The surface covered by this 69-residue minibinder lay on a bacterial L-2-amino-thiazoline-4-carboxylic acid hydrolase. It ran across strands, loops and neighbouring helices, mixing nonpolar side chains with several lysines and glutamates.

Target sequence: MVEEQVSGEKAVENVLIMAERLAFLHYAFAKTLEDALPKETAETLIRSAIEKYGQLAAESVMENLKQQGLKPTLKNFKYGKDLPSMGWKFVPMEMPADKPEGKISKITYCPMAEAWKKLGPDGVRLGKRYCQIDQEKYKAYGKGYKCFHDRNTMDGDDCCVIRVELNGQEEREK

Starting binder sequence: MAIQLSPKDREILESKAMQVLWFDGPSPELVEAIRKASPEDLAELMQQTNAGKAAEFEAALERILRKAQ

In silico complex, binder last:
Amino acid sequence: MVEEQVSGEKAVENVLIMAERLAFLHYAFAKTLEDALPKETAETLIRSAIEKYGQLAAESVMENLKQQGLKPTLKNFKYGKDLPSMGWKFVPMEMPADKPEGKISKITYCPMAEAWKKLGPDGVRLGKRYCQIDQEKYKAYGKGYKCFHDRNTMDGDDCCVIRVELNGQEEREK
Amino acid sequence: MAIQLSPKDREILESKAMQVLWFDGPSPELVEAIRKASPEDLAELMQQTNAGKAAEFEAALERILRKAQ
Repeated sequence: MVEEQVSGEKAVENVLIMAERLAFLHYAFAKTLEDALPKETAETLIRSAIEKYGQLAAESVMENLKQQGLKPTLKNFKYGKDLPSMGWKFVPMEMPADKPEGKISKITYCPMAEAWKKLGPDGVRLGKRYCQIDQEKYKAYGKGYKCFHDRNTMDGDDCCVIRVELNGQEEREK
Repeated sequence: MAIQLSPKDREILESKAMQVLWFDGPSPELVEAIRKASPEDLAELMQQTNAGKAAEFEAALERILRKAQ
């Protein structure tokens, strides 16, 4: 019997709380930089910070995979440590026929985006800079992997669509 | 003590499980198994996702697949 397990509902709630805190922390740094520096300089520093943050995230996943004796393939990404995303809402989506082989995700609810929207237009504009983490994370994770945000609710779309293209050498099976 | 999931939270966890497995080419059988999974098995699978414990993730998934057969 596992009486110490956190309920699924409580686990989701805890993730949502931390996602909001993370979103606000990003906004606080980004807004502080924008208020203190010329706009173009602040944008460059924000982009550089997210680049480094994405690199750290990828390194964490790769190190954890290495400890398990696993190669850093797109298939194996789910076995590493990355942000717990219970509380995001994902909907299955087929890769468009005219796109290279890869992974695609449709997201209809993102708690970080909702937190930024509560902060108004500046929250949306500055919060969207955080979304670049996906490009930086996959670029650092595998040579030749490319990530695209085909749609983003921070641009007014009805959902987010995140697409990762293979570099042509990845095994689909382990 | 059984894990309790609201219908909304179950939908969120179910949708995440399907998304995580999508790249592996989920069959209709896999999709159906996820939809039939008990709240406990689904919560366990999702707790192992990105937890850095591949063997535990595969064990949780295998339990779901075998119970659906």

All structures and effects on binding were computed with a model rather than measured. Each variant was compared with the parent sequence, meaning the best design up to that point, and all mutations were in the binder.

The first variant combined M18F in helix 1 with A51S in helix 3, and scored about level with the starting sequence. The model could not place the starting binder reliably on the target, and adding an aromatic ring and a hydroxyl did not change that. Neither mutation was kept.

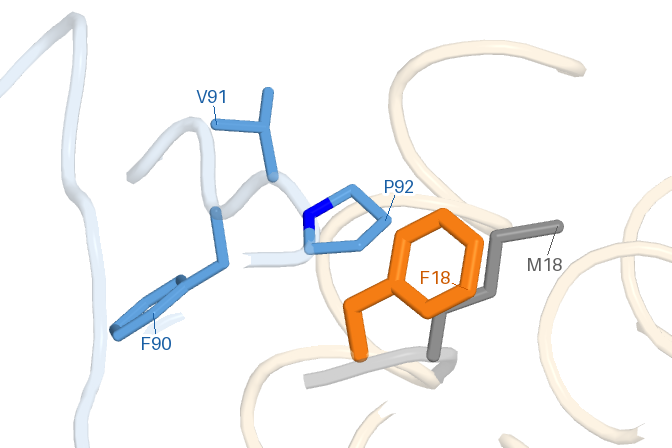
Binder mutation M18F with target F90, V91 and P92, showing the old side chain in gray, the new one in orange and the target's residues in blue. In every panel, a dashed line is a polar contact in that particular model; the discussion ignores those that don't recur across predictions.

A55V and F57L, both in helix 4, were together predicted to bind worse and were dropped. One added a branched side chain and the other removed a ring. With the binding geometry uncertain before and after, no contact could account for the decline.

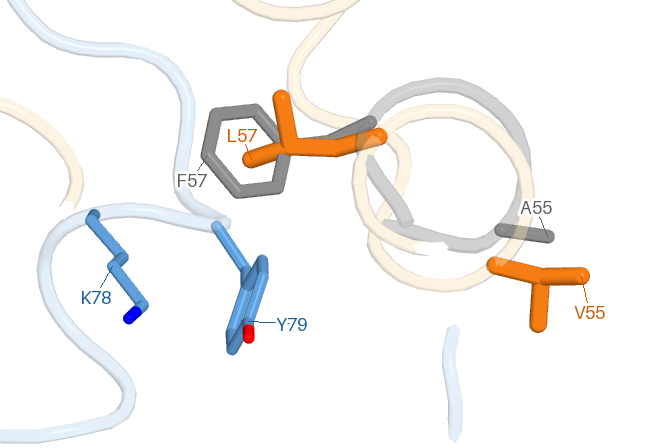
Binder mutations F57L and A55V with target K78 and Y79.

With Q19I in helix 1 and N50M in helix 3, predicted affinity stayed about the same. This variant did settle against the target, with binder I19 on target F90 and binder M50 on target P84 and M86. Trading two amides for these nonpolar contacts brought no clear advantage, so the parent sequence remained.

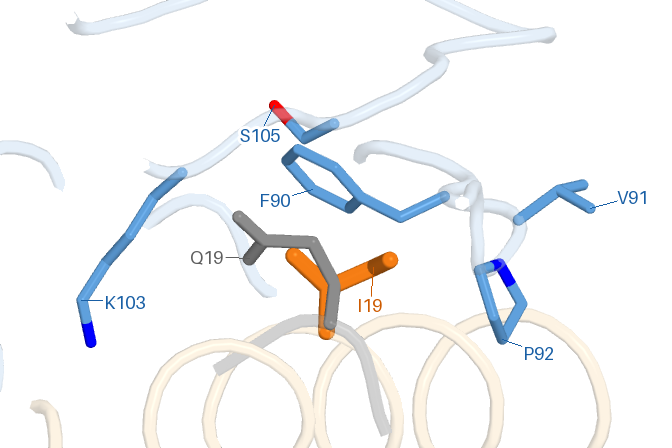
Binder mutation Q19I with target F90, V91, P92, K103 and S105.

W22M alone made little difference to predicted binding and was not adopted. It replaced a bulky indole in helix 1 with a slimmer, flexible side chain, but the binder's position remained unresolved.

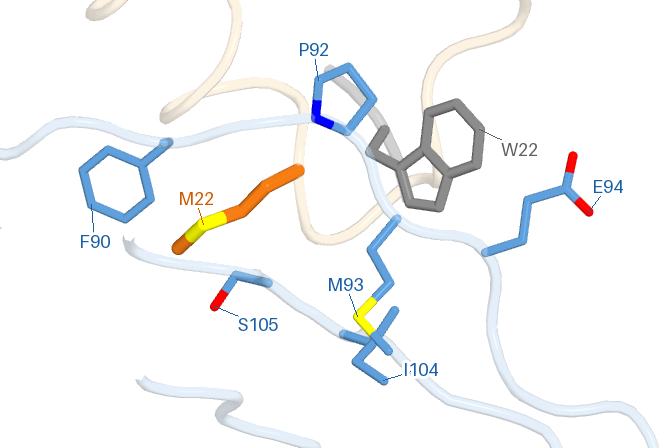
Binder mutation W22M with target F90, P92, M93, E94, I104 and S105.

When W22M was combined with T49V in helix 3 and F57Y in helix 4, predicted affinity rose sharply, and this variant became the parent sequence. The binder now had a defined position, with its M22 against target S105 and its V49 and Y57 both against target K78 and Y79. A lysine's hydrocarbon stem and a tyrosine ring offer a plausible seat for valine and an aromatic side chain. Since W22M had done little alone, the gain probably required at least one of the other two mutations.

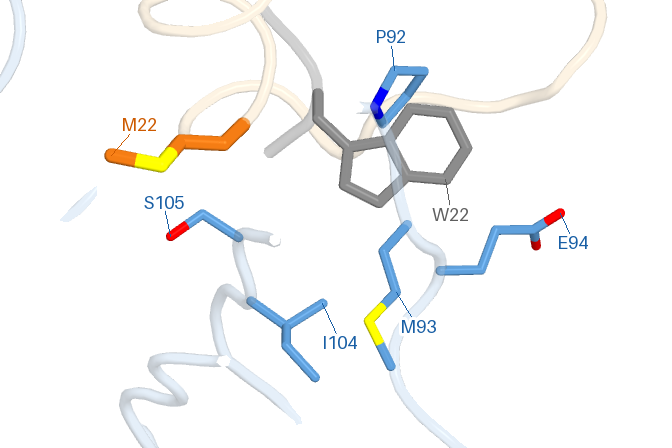
Binder mutation W22M with target P92, M93, E94, I104 and S105.

The reversion Y57F scored far below the new parent sequence. Binder Y57 had rested on target K78 and Y79, and removing just its hydroxyl left the complex without a reliable arrangement. This isolated the tyrosine as important, and it was retained. Its polar tip may have suited a partly exposed site, although no specific hydrogen bond was identified.

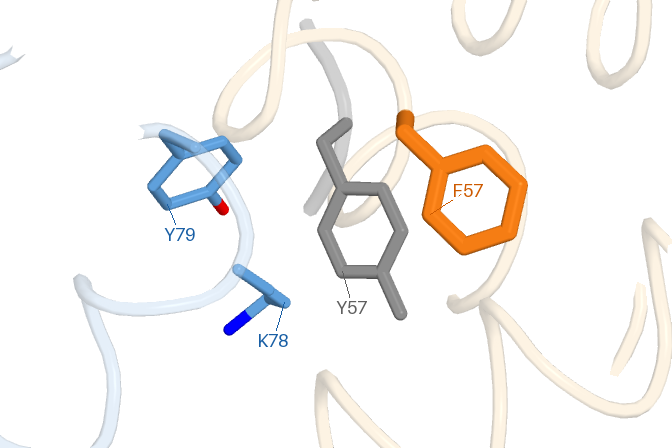
Binder mutation Y57F, laid onto the earlier design's pose, with target K78 and Y79.

The helix 2 pair V31E and R35Q was predicted to destabilize the complex and was discarded. Binder E31 still lay against target P92, as valine had, while Q35 lost the arginine's glancing contact with that proline. A charge beside the nonpolar ring may have been unfavorable, but the two mutations were not tested separately.

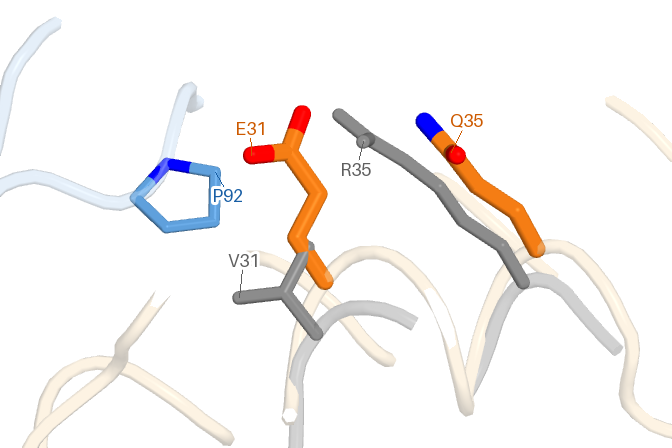
Binder mutations V31E and R35Q with target P92.

P26F, in the loop after helix 1, made the modelled interface deteriorate. The proline had brushed target P92, M93 and E94, whereas phenylalanine packed against P92 alone, and binder F23 gained a contact with target K75. The added packing did not explain the result. Proline, which was kept, may have mattered for holding the loop's shape.

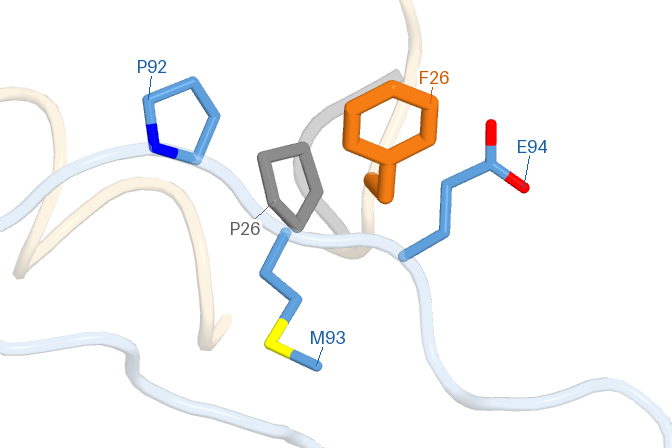
Binder mutation P26F with target P92, M93 and E94.

K16E, in helix 1, made the modelled interface improve and was carried forward. Both side chains lay against target M86, so that contact did not explain the gain. Reversing the charge may have suited a target surface bearing several lysines.

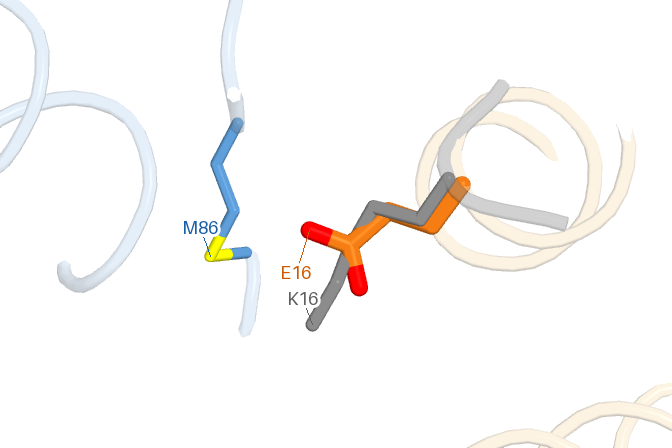
Binder mutation K16E with target M86.

With M22F, predicted affinity fell. Methionine had fitted against target P92 and K103, while the ring contacted target K103, I104 and S105. Next door, binder F23 lost target K103 and picked up target K75 and Y138. The rigid ring apparently disturbed the packing of both positions, and M22 stayed.

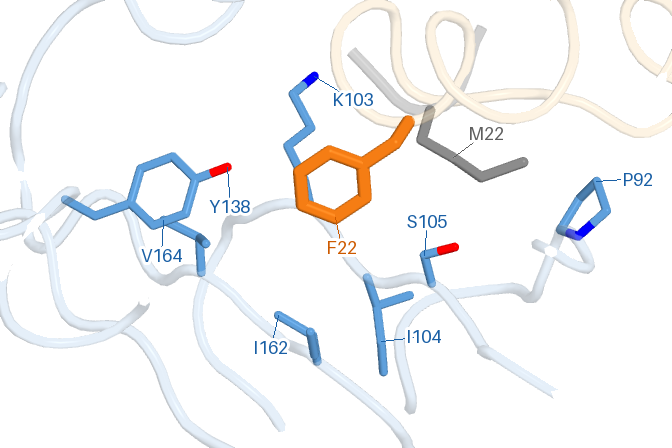
Binder mutation M22F with target residues including P92, K103, I104, S105 and Y138.

D24P was predicted to bind far worse and was rejected. Binder D24, at the end of helix 1, had formed a salt bridge with target K78, and with proline the model could no longer dock the binder with confidence. Proline removes both the negative charge and a backbone hydrogen bond donor, so the lost ion pair, a distorted helix or both could have been responsible.

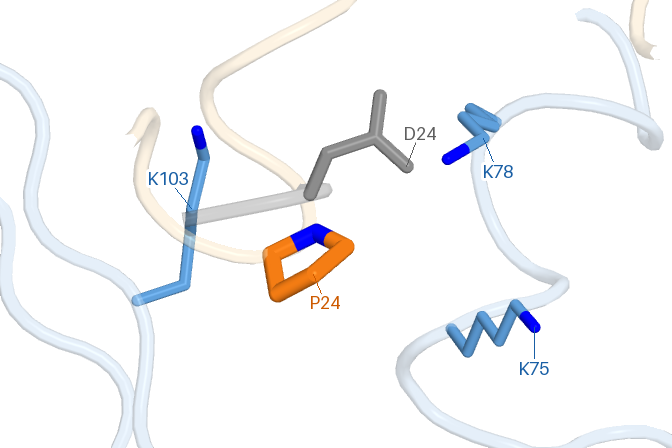
Binder mutation D24P with target K75, K78 and K103.

A variant carrying M22W, V49F and Y57F scored far below the parent sequence and was set aside. Binder W22 touched target I104 in place of P92 and K103. Binder F49 kept target K78 and Y79, but binder F57 kept only Y79. Elsewhere, binder M18 lost target P92 and binder F23 lost target F77 and K78, although binder E58 gained a hydrogen bond to target Y79. The larger side chains may have crowded the interface, but Y57F had been very damaging alone, so their share was unclear.

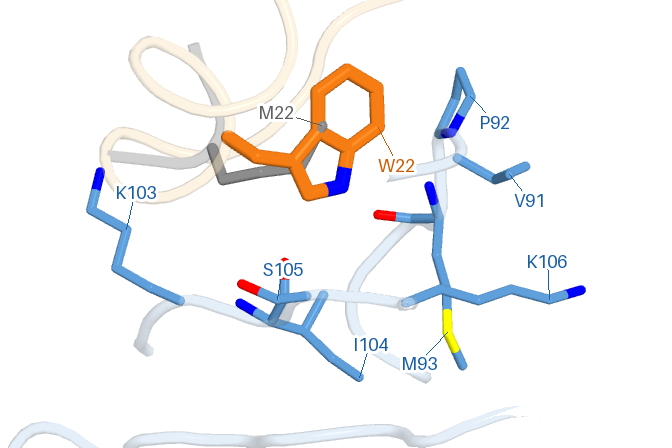
Binder mutation M22W with target residues including P92, K103, I104 and S105.

V20T in helix 1 left predicted affinity essentially unchanged and was not taken up. Threonine, similar in shape to valine, preserved the contact with target K78, while binder F23 lost its contact with target L74. The position appeared to tolerate a hydroxyl without benefiting from it.

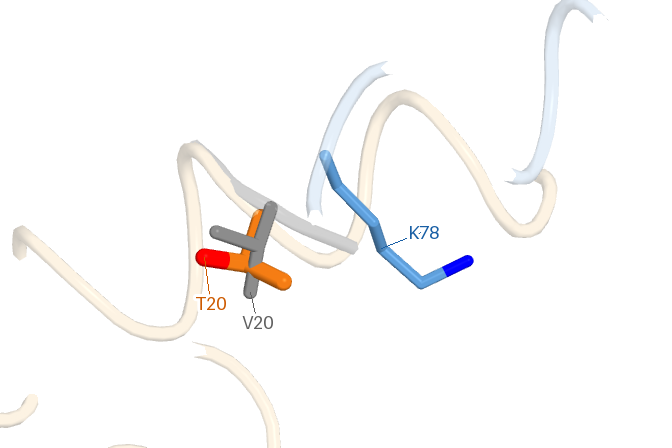
Binder mutation V20T with target K78.

D9M and M18A, both in helix 1, were together predicted to stabilize the complex, and both entered the parent sequence. Binder D9 had hydrogen-bonded to the backbone of target G8, whereas M9 lay against target G8 and E9. Binder M18 had touched only target P92, yet the smaller A18 met F90, V91 and P92. New hydrogen bonds joined binder S6 to target E9, binder S15 to the backbone of target F90, and binder E16 to target S85, while binder Q19 lost its bond to S85. Alanine may have let the helix sit closer to the target strand, though neither mutation could be credited alone.

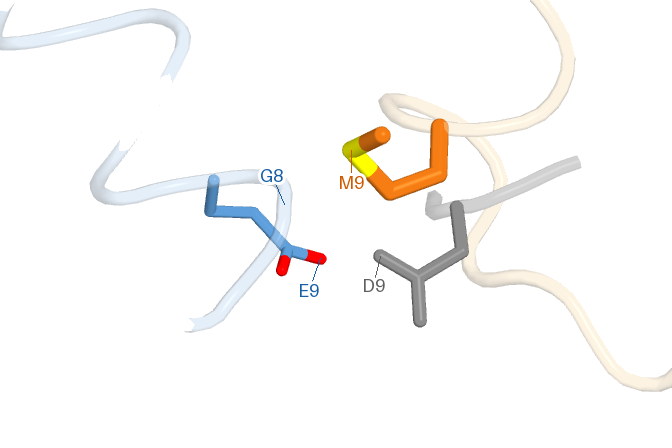
Binder mutation D9M with target G8 and E9.

I12V, also in helix 1, scored above that parent sequence and was kept. The binder side chain met the target's own V12 both before and after. Losing one carbon may have eased a tight fit, but the contacts showed no clear cause.

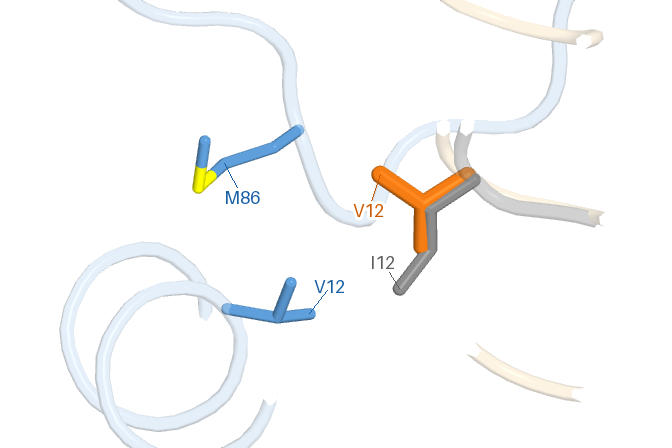
Binder mutation I12V with target V12 and M86.

Combining the loop mutations L5I and S27E with F23M in helix 1 made predicted affinity fall steeply, and none was kept. Binder position 5 had no lasting target contact either way, and E27 lost the serine's faint contact with target E94. Binder F23 had spanned target L74, F77, K78 and K103, while methionine no longer reached L74. The salt bridge from binder E58 to target K75 also disappeared. Losing the ring was a plausible cause, as was placing an acid near target E94, but their effects could not be separated.

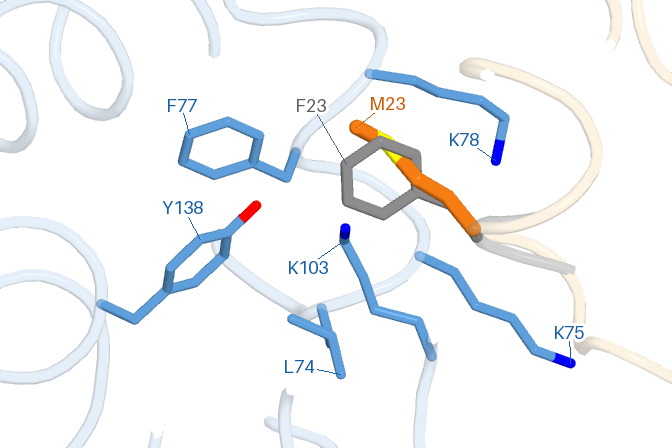
Binder mutation F23M with target L74, K75, F77, K78, K103 and Y138.

The best design overall carried D9M, I12V, K16E, M18A, W22M, T49V and F57Y. It had a confidently modelled interface and was predicted to bind far better than the starting binder.

Final binder sequence: MAIQLSPKMREVLESEAAQVLMFDGPSPELVEAIRKASPEDLAELMQQVNAGKAAEYEAALERILRKAQ

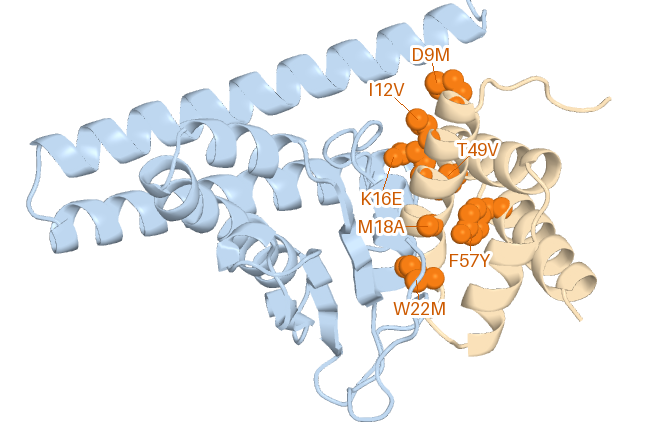
The whole final complex, with the target in pale blue, the binder in pale orange and the side chains that differ from the start as orange spheres.

The predictions favored a binder that surrounded target K78 and Y79 with packing and complementary charge. Binder V49 and Y57 lay against both, binder V20 and F23 added packing on K78, and binder D24 and E58 formed salt bridges with target K78 and K75, respectively. Tyrosine at binder position 57 had the clearest support, while the case for V49 and F23 rested on combined mutations.

Along the rest of binder helix 1, the predictions favored compact valine at 12, glutamate at 16, flexible methionine at 22, and methionine at 9 paired with alanine at 18. In that arrangement, binder S15 hydrogen-bonded to the backbone of target W88 and F90, and binder P26 made a backbone hydrogen bond with target M95. The predictions disfavored phenylalanine at binder positions 22, 26 and 57, proline in place of D24, and the V31E and R35Q pair. Close fit generally appeared to serve this surface better than added bulk.